# Substitutions in a minibinder against a HEAT repeat protein

A tryptophan lies on the helical face of our target, a HEAT repeat-containing protein from Actinomycetes, offering both a broad ring and a hydrogen-bond donor. Every structure and binding change here is a computer's prediction rather than an observation.

Target sequence: MDMNQTSPTDVTRALSAADAPVRLRAALQIGTSADPATIADLIDRCAVESDFFVRDMLTWALCRLSADITVPPLIGELNSPKSQARSQALHTLSKIGDRRAWPAVSALVHDTDDEVARSAWRAAVALVPSGYEAALAHDMASELGRGDREMALSLSRALVALGDAAVAALDTAASDADPAVSAHAVATQRLWDDPEGGFTLSTQIAKRVAATGTSS

Starting binder, 69 residues: SSYSQKIFESFVAAFKEMLKDARKQLEEELAENRDELSEEEIKQLREDLTARQKADEANFRKYLKDSLF

Backbone model:
């Protein structure tokens, strides 16, 4: 027994333990100690961690550290070939809230992996600098019509969060000839007007709006 | 929601068990090194841990609320 050594190596080794409760406790211990030496181990574990709650505690542990030392390696993680590595890094960067990540995060709003794209939309809204909201709204609006209902709702919520900055992009998309695009844009406009209402993708409603030219 | 609240309470319970273990470890260290520490030093170490654990728990609870609600 190492009577005098409770080392970061022992705790970081526990991040790879077979039992999720053991990994969870390791993440909590690392976050509490807030030792910068653990950053690489935390980021590496995010890429492969299957348990959602352990992943969220890995993000918490990273958030305990200075953005000056966590943001650069997290930006580097956005280049990983593993989609979970990219999506978890986006999630962590959005929680840190440091706008230095904005250029790298905004570059991922068109990622071909659905979970990465969803994470990038949330992170881009969280990090967008003042004055860039309309440009972001137009950029994200090119993703209208993409994916299933849950993915569509994720984009709609991101656009609604941009508020007035998204109005022009949504108006243009609501008249798009592609019914998947126009239905999604109309559903987004309805969500903005009535957040408690249902989220319905209907080509029939979108066609009616296009035909009437949207009342002014 | 009830589900989010149950998850929140489960995470807080796990965090508190970790804090209890850390305090137990401090007390064992203090007992092993009693001859080398003054009463004032022991009191300060205990107070420092209590203050840190209170701050750590507050930070953790805030993070969880932002994540779950």
């Amino acid at each position: 027994m190492d009577m005098n050594q409770t080392s970061p190596t022992d705790v970081t080794r526990a991040l790879s333990a077979a039992d999720a409760p053991v990994r969870l406790r390791a993440a909590l211990q690392i976050g509490t100690s807030a030792d910068p030496a653990t950053i690489a181990d935390l980021i590496d574990r995010c890429a492969v961690e299957s348990d959602f709650f352990v992943r969220d505690m890995l993000t918490w542990a990273l958030c305990r550290l200075s953005a000056d030392i966590t943001v650069p390696p997290l930006i580097g993680e956005l280049n990983s070939p593993k989609s979970q590595a990219r999506s978890q890094a986006l999630h962590t960067l959005s929680k840190i809230g440091d706008r230095r990540a904005w250029p790298a995060v905004s570059a991922l709003v068109h990622d071909t992996d659905d979970e990465v794209a969803r994470s990038a939309w949330r992170a881009a809204v969280a990090l967008v600098p003042s004055g860039y909201e309309a440009a972001l709204a137009h950029d994200m609006a090119s993703e209208l019509g993409r994916g299933d209902r849950e993915m569509a709702l994720s984009l709609s919520r991101a656009l609604v969060a941009l508020g007035d900055a998204a109005v022009a992009a949504l108006d243009t998309a609501a008249s798009d000839a592609d019914p998947a695009v126009s239905a999604h844009a109309v559903a987004t406009q309805r969500l903005w007007d009535d957040p408690e209402g249902g989220f319905t993708l209907s080509t029939q409603i979108a066609k009616r709006v296009a035909a009437t030219g949207t009342s002014s | 929601s009830s589900y989010s609240q149950k998850i929140f309470e489960s995470f807080v319970a796990a965090f508190k068990e970790m804090l209890k273990d850390a305090r137990k470890q401090l007390e064992e260290e203090l007992a092993e090194n009693r001859d080398e520490l003054s009463e004032e030093e022991i009191k300060q170490l205990r107070e420092d841990l209590t203050a840190r654990q209170k701050a750590d728990e507050a930070n953790f609870r805030k993070y969880l609320k932002d994540s779950l609600f």

That tryptophan, Trp60, shares the target's surface with nonpolar Leu24, Leu28, Phe53 and Met57 and charged Arg25, Asp56, Arg64 and Lys95. Two binder helices cover this site. Every substitution is in the binder, and each mutant is built on and compared with the incumbent, the best design so far.

1. Q: Suppose we change arginine 52 to tyrosine, replacing a residue that hydrogen-bonds to the backbone of target Thr32. What happens to binding?
A: Predicted binding stays about level, and the incumbent remains. Tyr52 finds no steady partner. Contacts gained elsewhere, including binder Leu68 against target Phe52, may offset those lost.

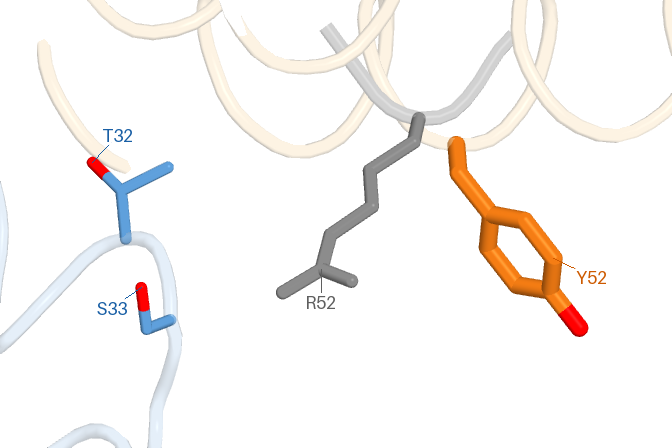
Arginine 52 to tyrosine beside target Thr32 and Ser33, with the old side chain gray, the new orange and target residues blue. Here and below, any dashes link polar atoms that lie close in one sampled model; the text counts only contacts that most of the models share.

2. Q: Binder Tyr63 hydrogen-bonds to target Asp56 and nestles against Met57, Thr59, Trp60 and Lys95; Gln25 and Asp66 merely graze the target. True or false: glutamine 25 to asparagine, tyrosine 63 to valine and aspartate 66 to tyrosine together boost affinity?
A: False; predicted affinity falls sharply, and no reliable binding arrangement emerges. Valine probably cannot fill the ring's place, though any of the three could contribute.

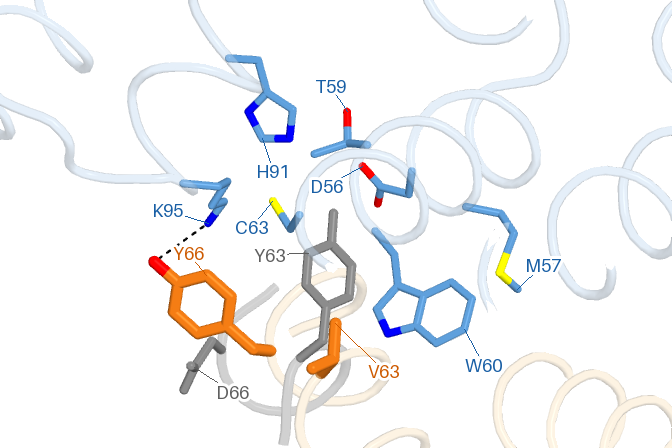
Tyrosine 63 to valine and aspartate 66 to tyrosine, with target Asp56, Trp60 and Lys95.

3. Q: Binder Ser67 brushes target Asp56 and Lys95. Does serine 67 to histidine raise, lower or preserve binding?
A: It lowers predicted binding. The complex cannot be modelled with confidence, so crowding by the larger ring is only a guess.

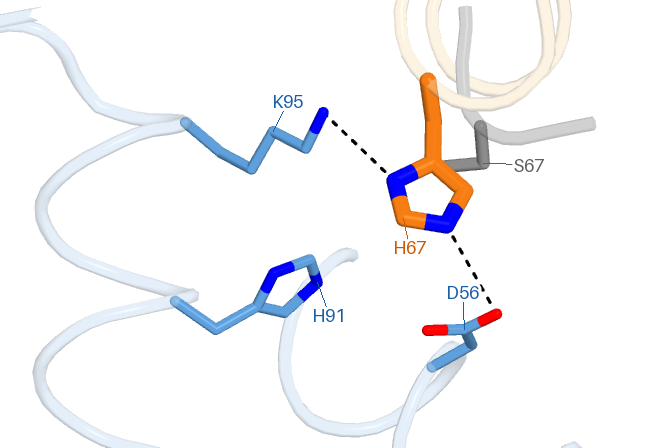
Serine 67 to histidine, with target Asp56, His91 and Lys95.

4. Q: Binder Tyr3 has no steady partner, Asp21 forms a salt bridge with target Arg25, and Asn59 hydrogen-bonds to target Trp60. Could you tell me whether tyrosine 3 to glutamine, aspartate 21 to asparagine and asparagine 59 to serine improve affinity?
A: No, computed affinity drops steeply, and the binder's placement becomes uncertain. Removing a charge and shortening a hydrogen-bonding side chain may both matter.

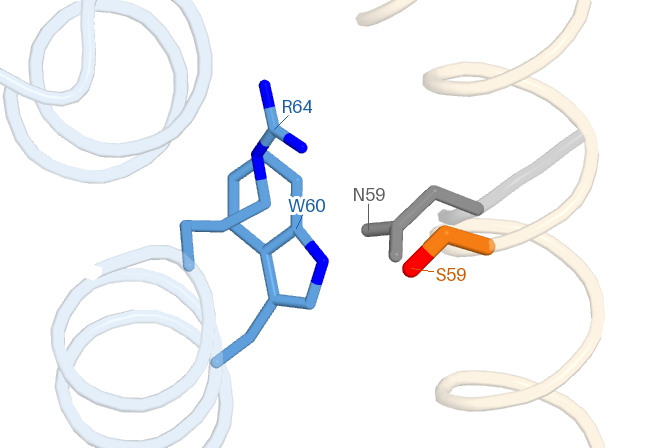
Asparagine 59 to serine, with target Trp60 and Arg64.

5. Q: Binder Phe11 rests against target Leu24, Phe53 and Met57. Is the effect of phenylalanine 11 to aspartate positive, negative or null?
A: Strongly negative for predicted affinity, with no dependable structure of the complex. A carboxylate here would presumably shed water without gaining a polar partner.

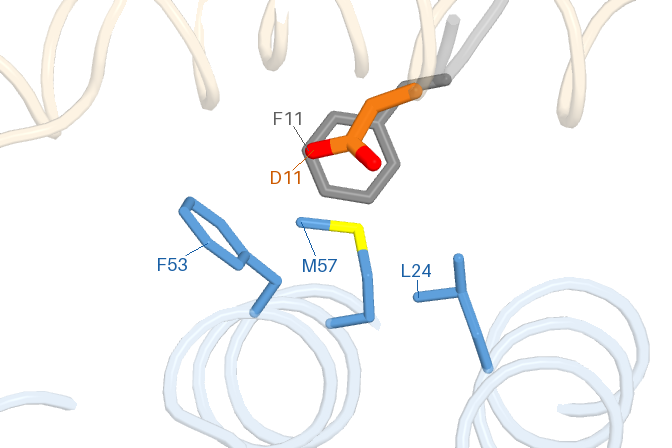
Phenylalanine 11 to aspartate, with target Leu24, Phe53 and Met57.

6. Q: Take aspartate 21 to histidine, glutamine 25 to tyrosine and aspartate 66 to alanine. Asp21 pairs with target Arg25, while the others skim target Thr6 and Lys95. What happens to binding?
A: Modelled binding decreases greatly, and no arrangement is convincing. Losing the negative charge at 21, as in mutant 4, is a plausible but unisolated cause.

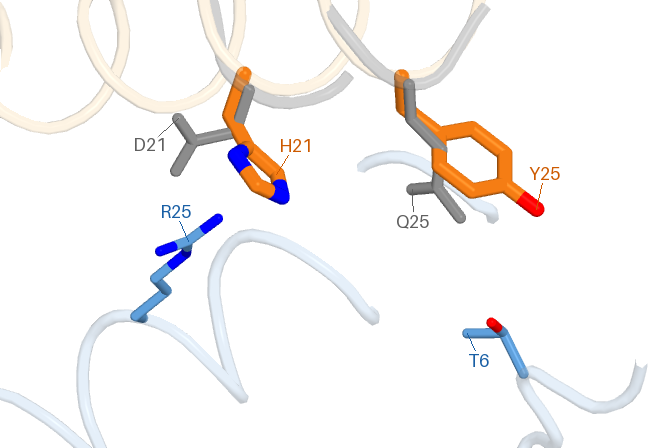
Glutamine 25 to tyrosine and aspartate 21 to histidine, overlaid on the incumbent's pose, with target Thr6 and Arg25.

7. Q: Binder Phe15 leans on target Trp60. True or false: phenylalanine 15 to leucine boosts affinity?
A: False; predicted affinity stays about level, so the incumbent holds. Leu15 only grazes target Leu28, Thr32 and Trp60, suggesting that an aromatic ring is dispensable here.

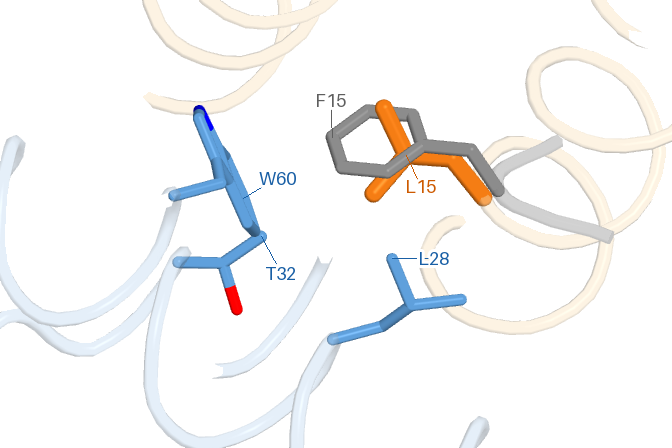
Phenylalanine 15 to leucine, with target Leu28, Thr32 and Trp60.

8. Q: Return to binder Ser67, lightly touching target Asp56 and Lys95. Does serine 67 to methionine raise, lower or preserve binding?
A: It lowers computed binding, although Met67 now lies against target Asp56 and Met57. Together with histidine, this suggests that the charged edge prefers a small polar neighbor.

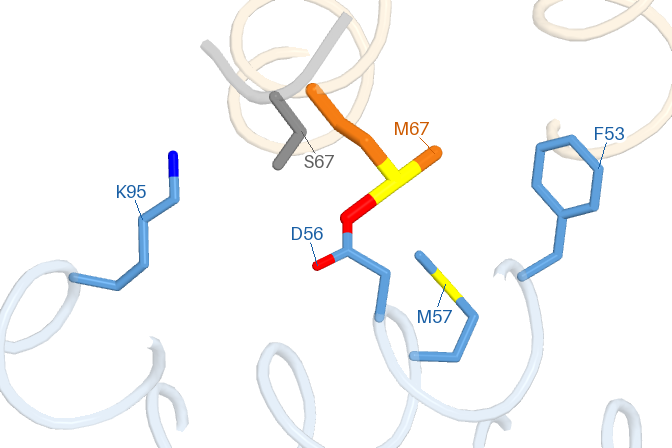
Serine 67 to methionine, with target Phe53, Asp56, Met57 and Lys95.

9. Q: Binder Arg52 hydrogen-bonds to the backbone of target Thr32. Would someone tell me whether arginine 52 to lysine improves affinity?
A: Yes, predicted affinity improves greatly, and this becomes the incumbent. Lys52 keeps the bond, and binder Met18 gains contact with target Arg25. Yet the lysine also sits near the positive target Arg64, so the contacts do not explain so large a gain.

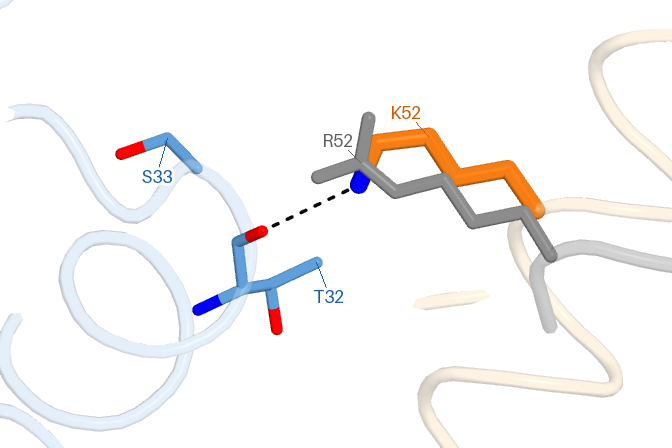
Arginine 52 to lysine, with target Thr32 and Ser33.

10. Q: Binder Met18 lies across target Arg25, Leu28, Gln29 and Thr32. Is the effect of methionine 18 to valine positive, negative or null?
A: Positive for modelled affinity; Val18 joins Lys52 in the incumbent. Valine keeps all those partners except Thr32, and perhaps gives up less freedom on binding than flexible methionine. Binder Ser67 also switches its hydrogen bond from target Lys95 to Asp56.

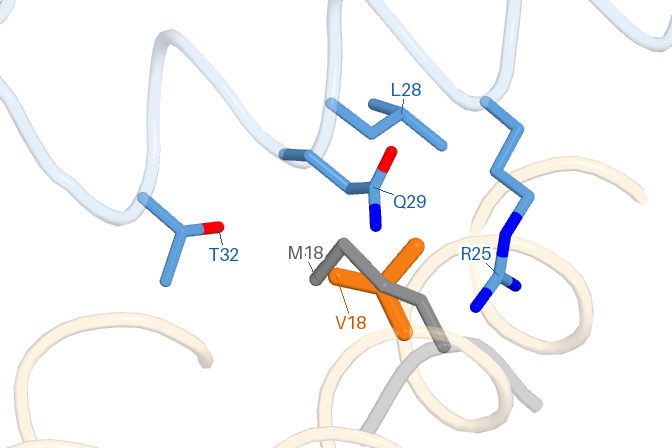
Methionine 18 to valine, with target Arg25, Leu28, Gln29 and Thr32.

11. Q: The binder's own Asp56 forms a salt bridge with target Arg64. If we change aspartate 56 to glutamate, what happens to binding?
A: Predicted binding decreases sharply. The bridge survives, but binder Lys52 loses its bond to target Thr32 and its closeness to Arg64. The extra methylene may disturb the local geometry even though the charge is conserved.

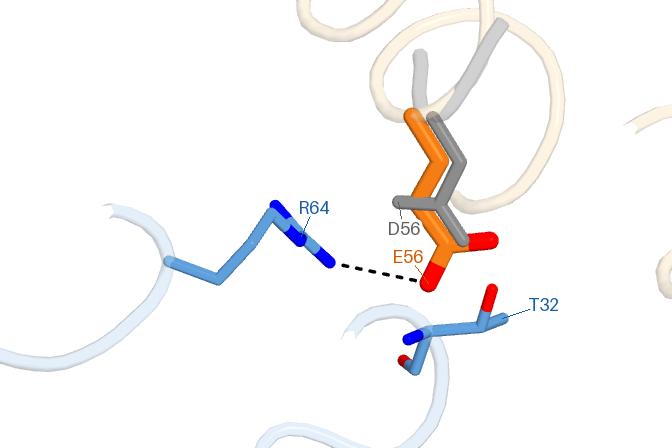
Binder aspartate 56 to glutamate, with target Thr32 and Arg64.

12. Q: Binder Ile7 contacts target Phe53, while Lys52 and Tyr63 hydrogen-bond to target Thr32 and Asp56, respectively. True or false: isoleucine 7 to alanine, lysine 52 to glutamine and tyrosine 63 to phenylalanine boost affinity?
A: False; computed affinity goes down. Ala7 and Gln52 make no lasting contact. Phe63 stays nestled in place but, lacking a hydroxyl, forfeits the hydrogen bonds. Each loss may contribute.

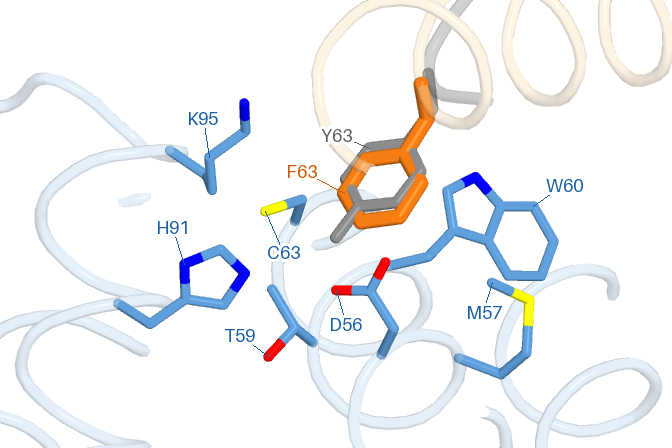
Tyrosine 63 to phenylalanine, with target Asp56, Met57, Trp60 and Lys95.

13. Q: Binder Asp21 pairs with target Arg25, Gln25 brushes target Gln5 and Thr6, and Phe60 presses against target Leu28, Met57 and Trp60. Do aspartate 21 to leucine, glutamine 25 to leucine and phenylalanine 60 to aspartate raise, lower or preserve binding?
A: They lower predicted binding greatly. The binder docks differently, with both new leucines on target Met57 and Trp60 and its Asp60 disengaged. That patch seemingly favors whichever nonpolar surface is available.

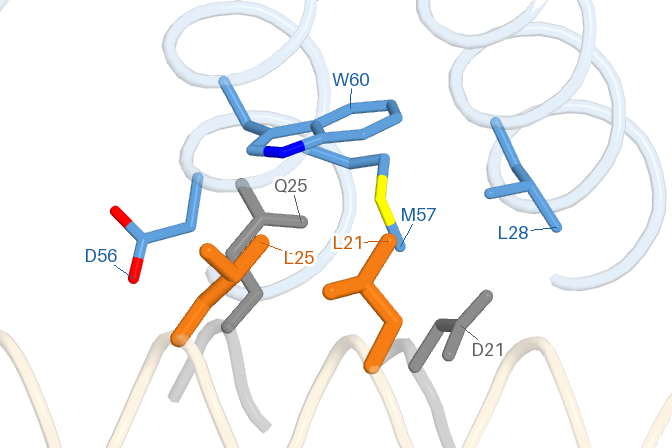
Glutamine 25 and aspartate 21 to leucine, with the old binder overlaid on the new pose beside target Met57 and Trp60.

14. Q: Binder Phe15 meets target Trp60, Glu17 skims target Arg25, and Tyr63 bonds to target Asp56. Can you tell me whether phenylalanine 15 to valine, glutamate 17 to tryptophan and tyrosine 63 to methionine improve affinity?
A: No, expected affinity drops steeply, leaving no trustworthy placement. Methionine lacks both tyrosine's ring and its hydroxyl, a likely cost that we cannot separate from the other substitutions.

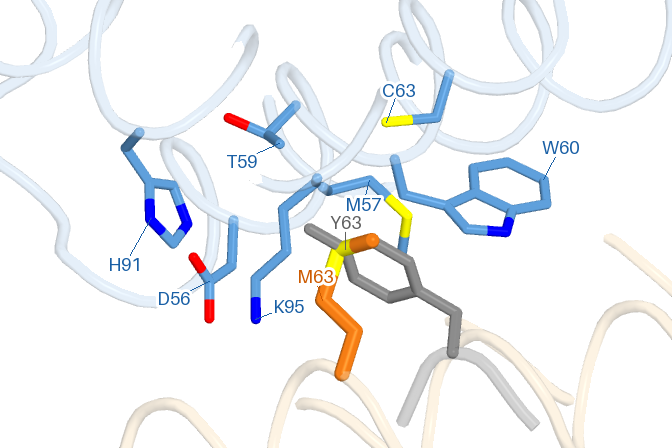
Tyrosine 63 to methionine, with target Asp56, Met57, Trp60 and Lys95.

15. Q: Binder Tyr3 grazes target Phe53, Ile7 rests on it, and Asn59 hydrogen-bonds to target Trp60. Is the effect of tyrosine 3 to isoleucine, isoleucine 7 to phenylalanine and asparagine 59 to phenylalanine positive, negative or null?
A: Negative for predicted affinity. Ile3 has no steady partner, Phe7 still meets target Phe53, and Phe59 lies against target Trp60 and Arg64. Added bulk may not repay the lost hydrogen bond, though no substitution is isolated.

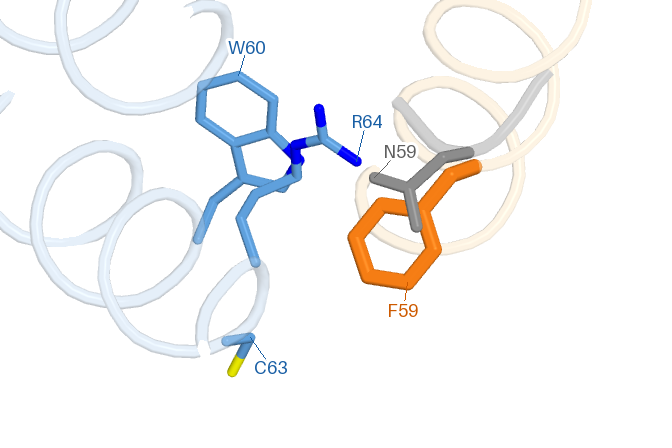
Asparagine 59 to phenylalanine, with target Trp60, Cys63 and Arg64.

16. Q: Consider phenylalanine 15 to tyrosine, valine 18 to methionine and tyrosine 63 to arginine. The old residues' target partners include Trp60, Leu28 and Asp56, respectively. What happens to binding?
A: Computed binding decreases greatly, and the docking is uncertain. Arginine might pair with target Asp56 but probably fits the ring's space poorly. Undoing Val18 or enlarging Phe15 may add to the loss.

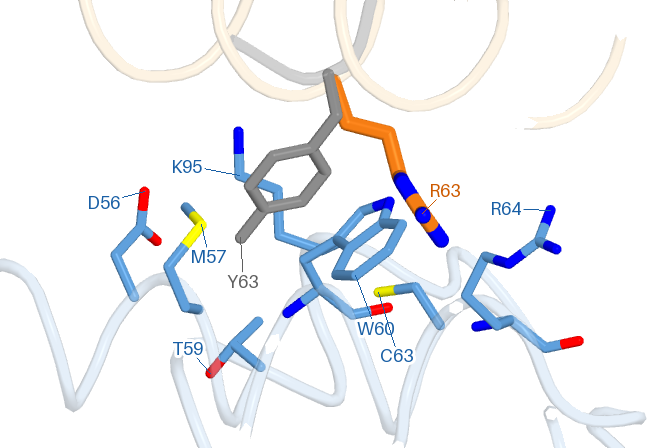
Tyrosine 63 to arginine, overlaid on the incumbent's pose, with target Asp56, Trp60, Arg64 and Lys95.

17. Q: Binder Ala22 has no lasting contact with the target. True or false: alanine 22 to asparagine boosts affinity?
A: False; predicted affinity is about level, and the incumbent stays. Asn22 just reaches target Thr32, and binder Phe15 settles against that residue too, apparently to little effect.

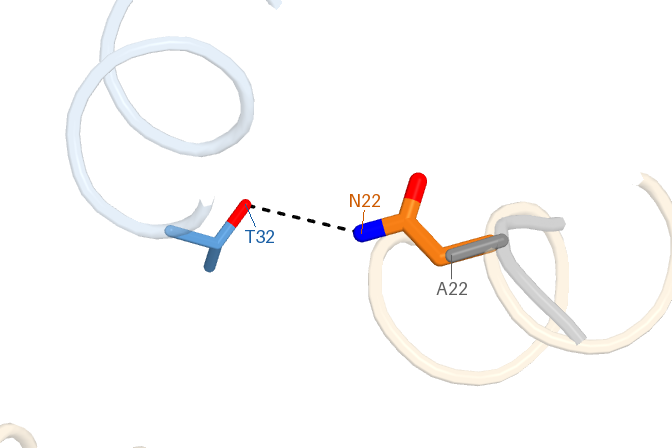
Alanine 22 to asparagine, with target Thr32.

18. Q: Binder Phe11 covers target Leu24, Phe53 and Met57, Phe15 meets target Trp60, and Ala22 has no steady partner. Do phenylalanine 11 to leucine, phenylalanine 15 to leucine and alanine 22 to asparagine raise, lower or preserve binding?
A: They raise predicted binding, and all three enter the incumbent. Leu11 contacts target Leu24, Leu15 fits against target Leu28 and Trp60, and binder Asn22 and Asn59 gain hydrogen bonds to target Thr32 and Arg64, respectively. Smaller side chains may let the helices settle better. Leu15 and Asn22 each change little alone, and Leu11 is never tried alone, so credit goes to the combination.

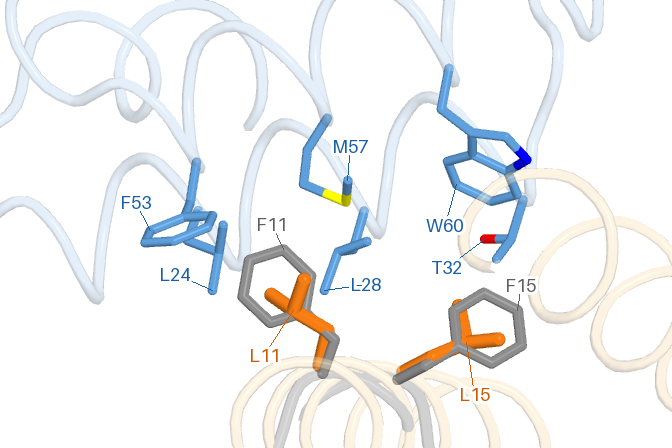
Phenylalanines 11 and 15 to leucine, with target Leu24, Leu28, Phe53, Met57 and Trp60.

Mutant 18 is the best design overall. It carries Leu11, Leu15, Val18, Asn22 and Lys52, and is predicted to bind far better than the start, in a confidently modelled complex.

Final binder: SSYSQKIFESLVAALKEVLKDNRKQLEEELAENRDELSEEEIKQLREDLTAKQKADEANFRKYLKDSLF

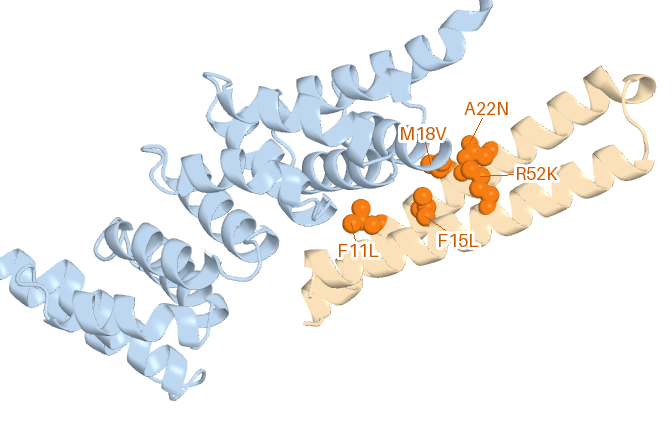
The final complex, with the target pale blue, the binder pale orange and side chains that differ from the start as orange spheres.

What, then, does this target want? The predictions favor a nonpolar center, with binder Ile7 and Leu11 on target Phe53 and Leu24, binder Leu15 and Phe60 on target Leu28 and Trp60, and a compact Val18 alongside. Leucine suffices at 11 and 15. Position 63 appears to suit tyrosine, whose ring meets target Trp60 while its hydroxyl bonds to target Asp56, although positions 7, 60 and 63 are only changed in combinations.

Around that center, the predictions favor polar side chains of particular lengths: lysine at 52 for the backbone of target Thr32, aspartate at 56 for target Arg64, and a small serine at 67. The best design also sets Asp21 against target Arg25 and asparagines at 22 and 59 against target Thr32 and Trp60, with less direct support for each. The predictions disfavor an acidic residue at 11 and probably at 60, bulk at 67, and even the modest lengthening of binder Asp56 to glutamate.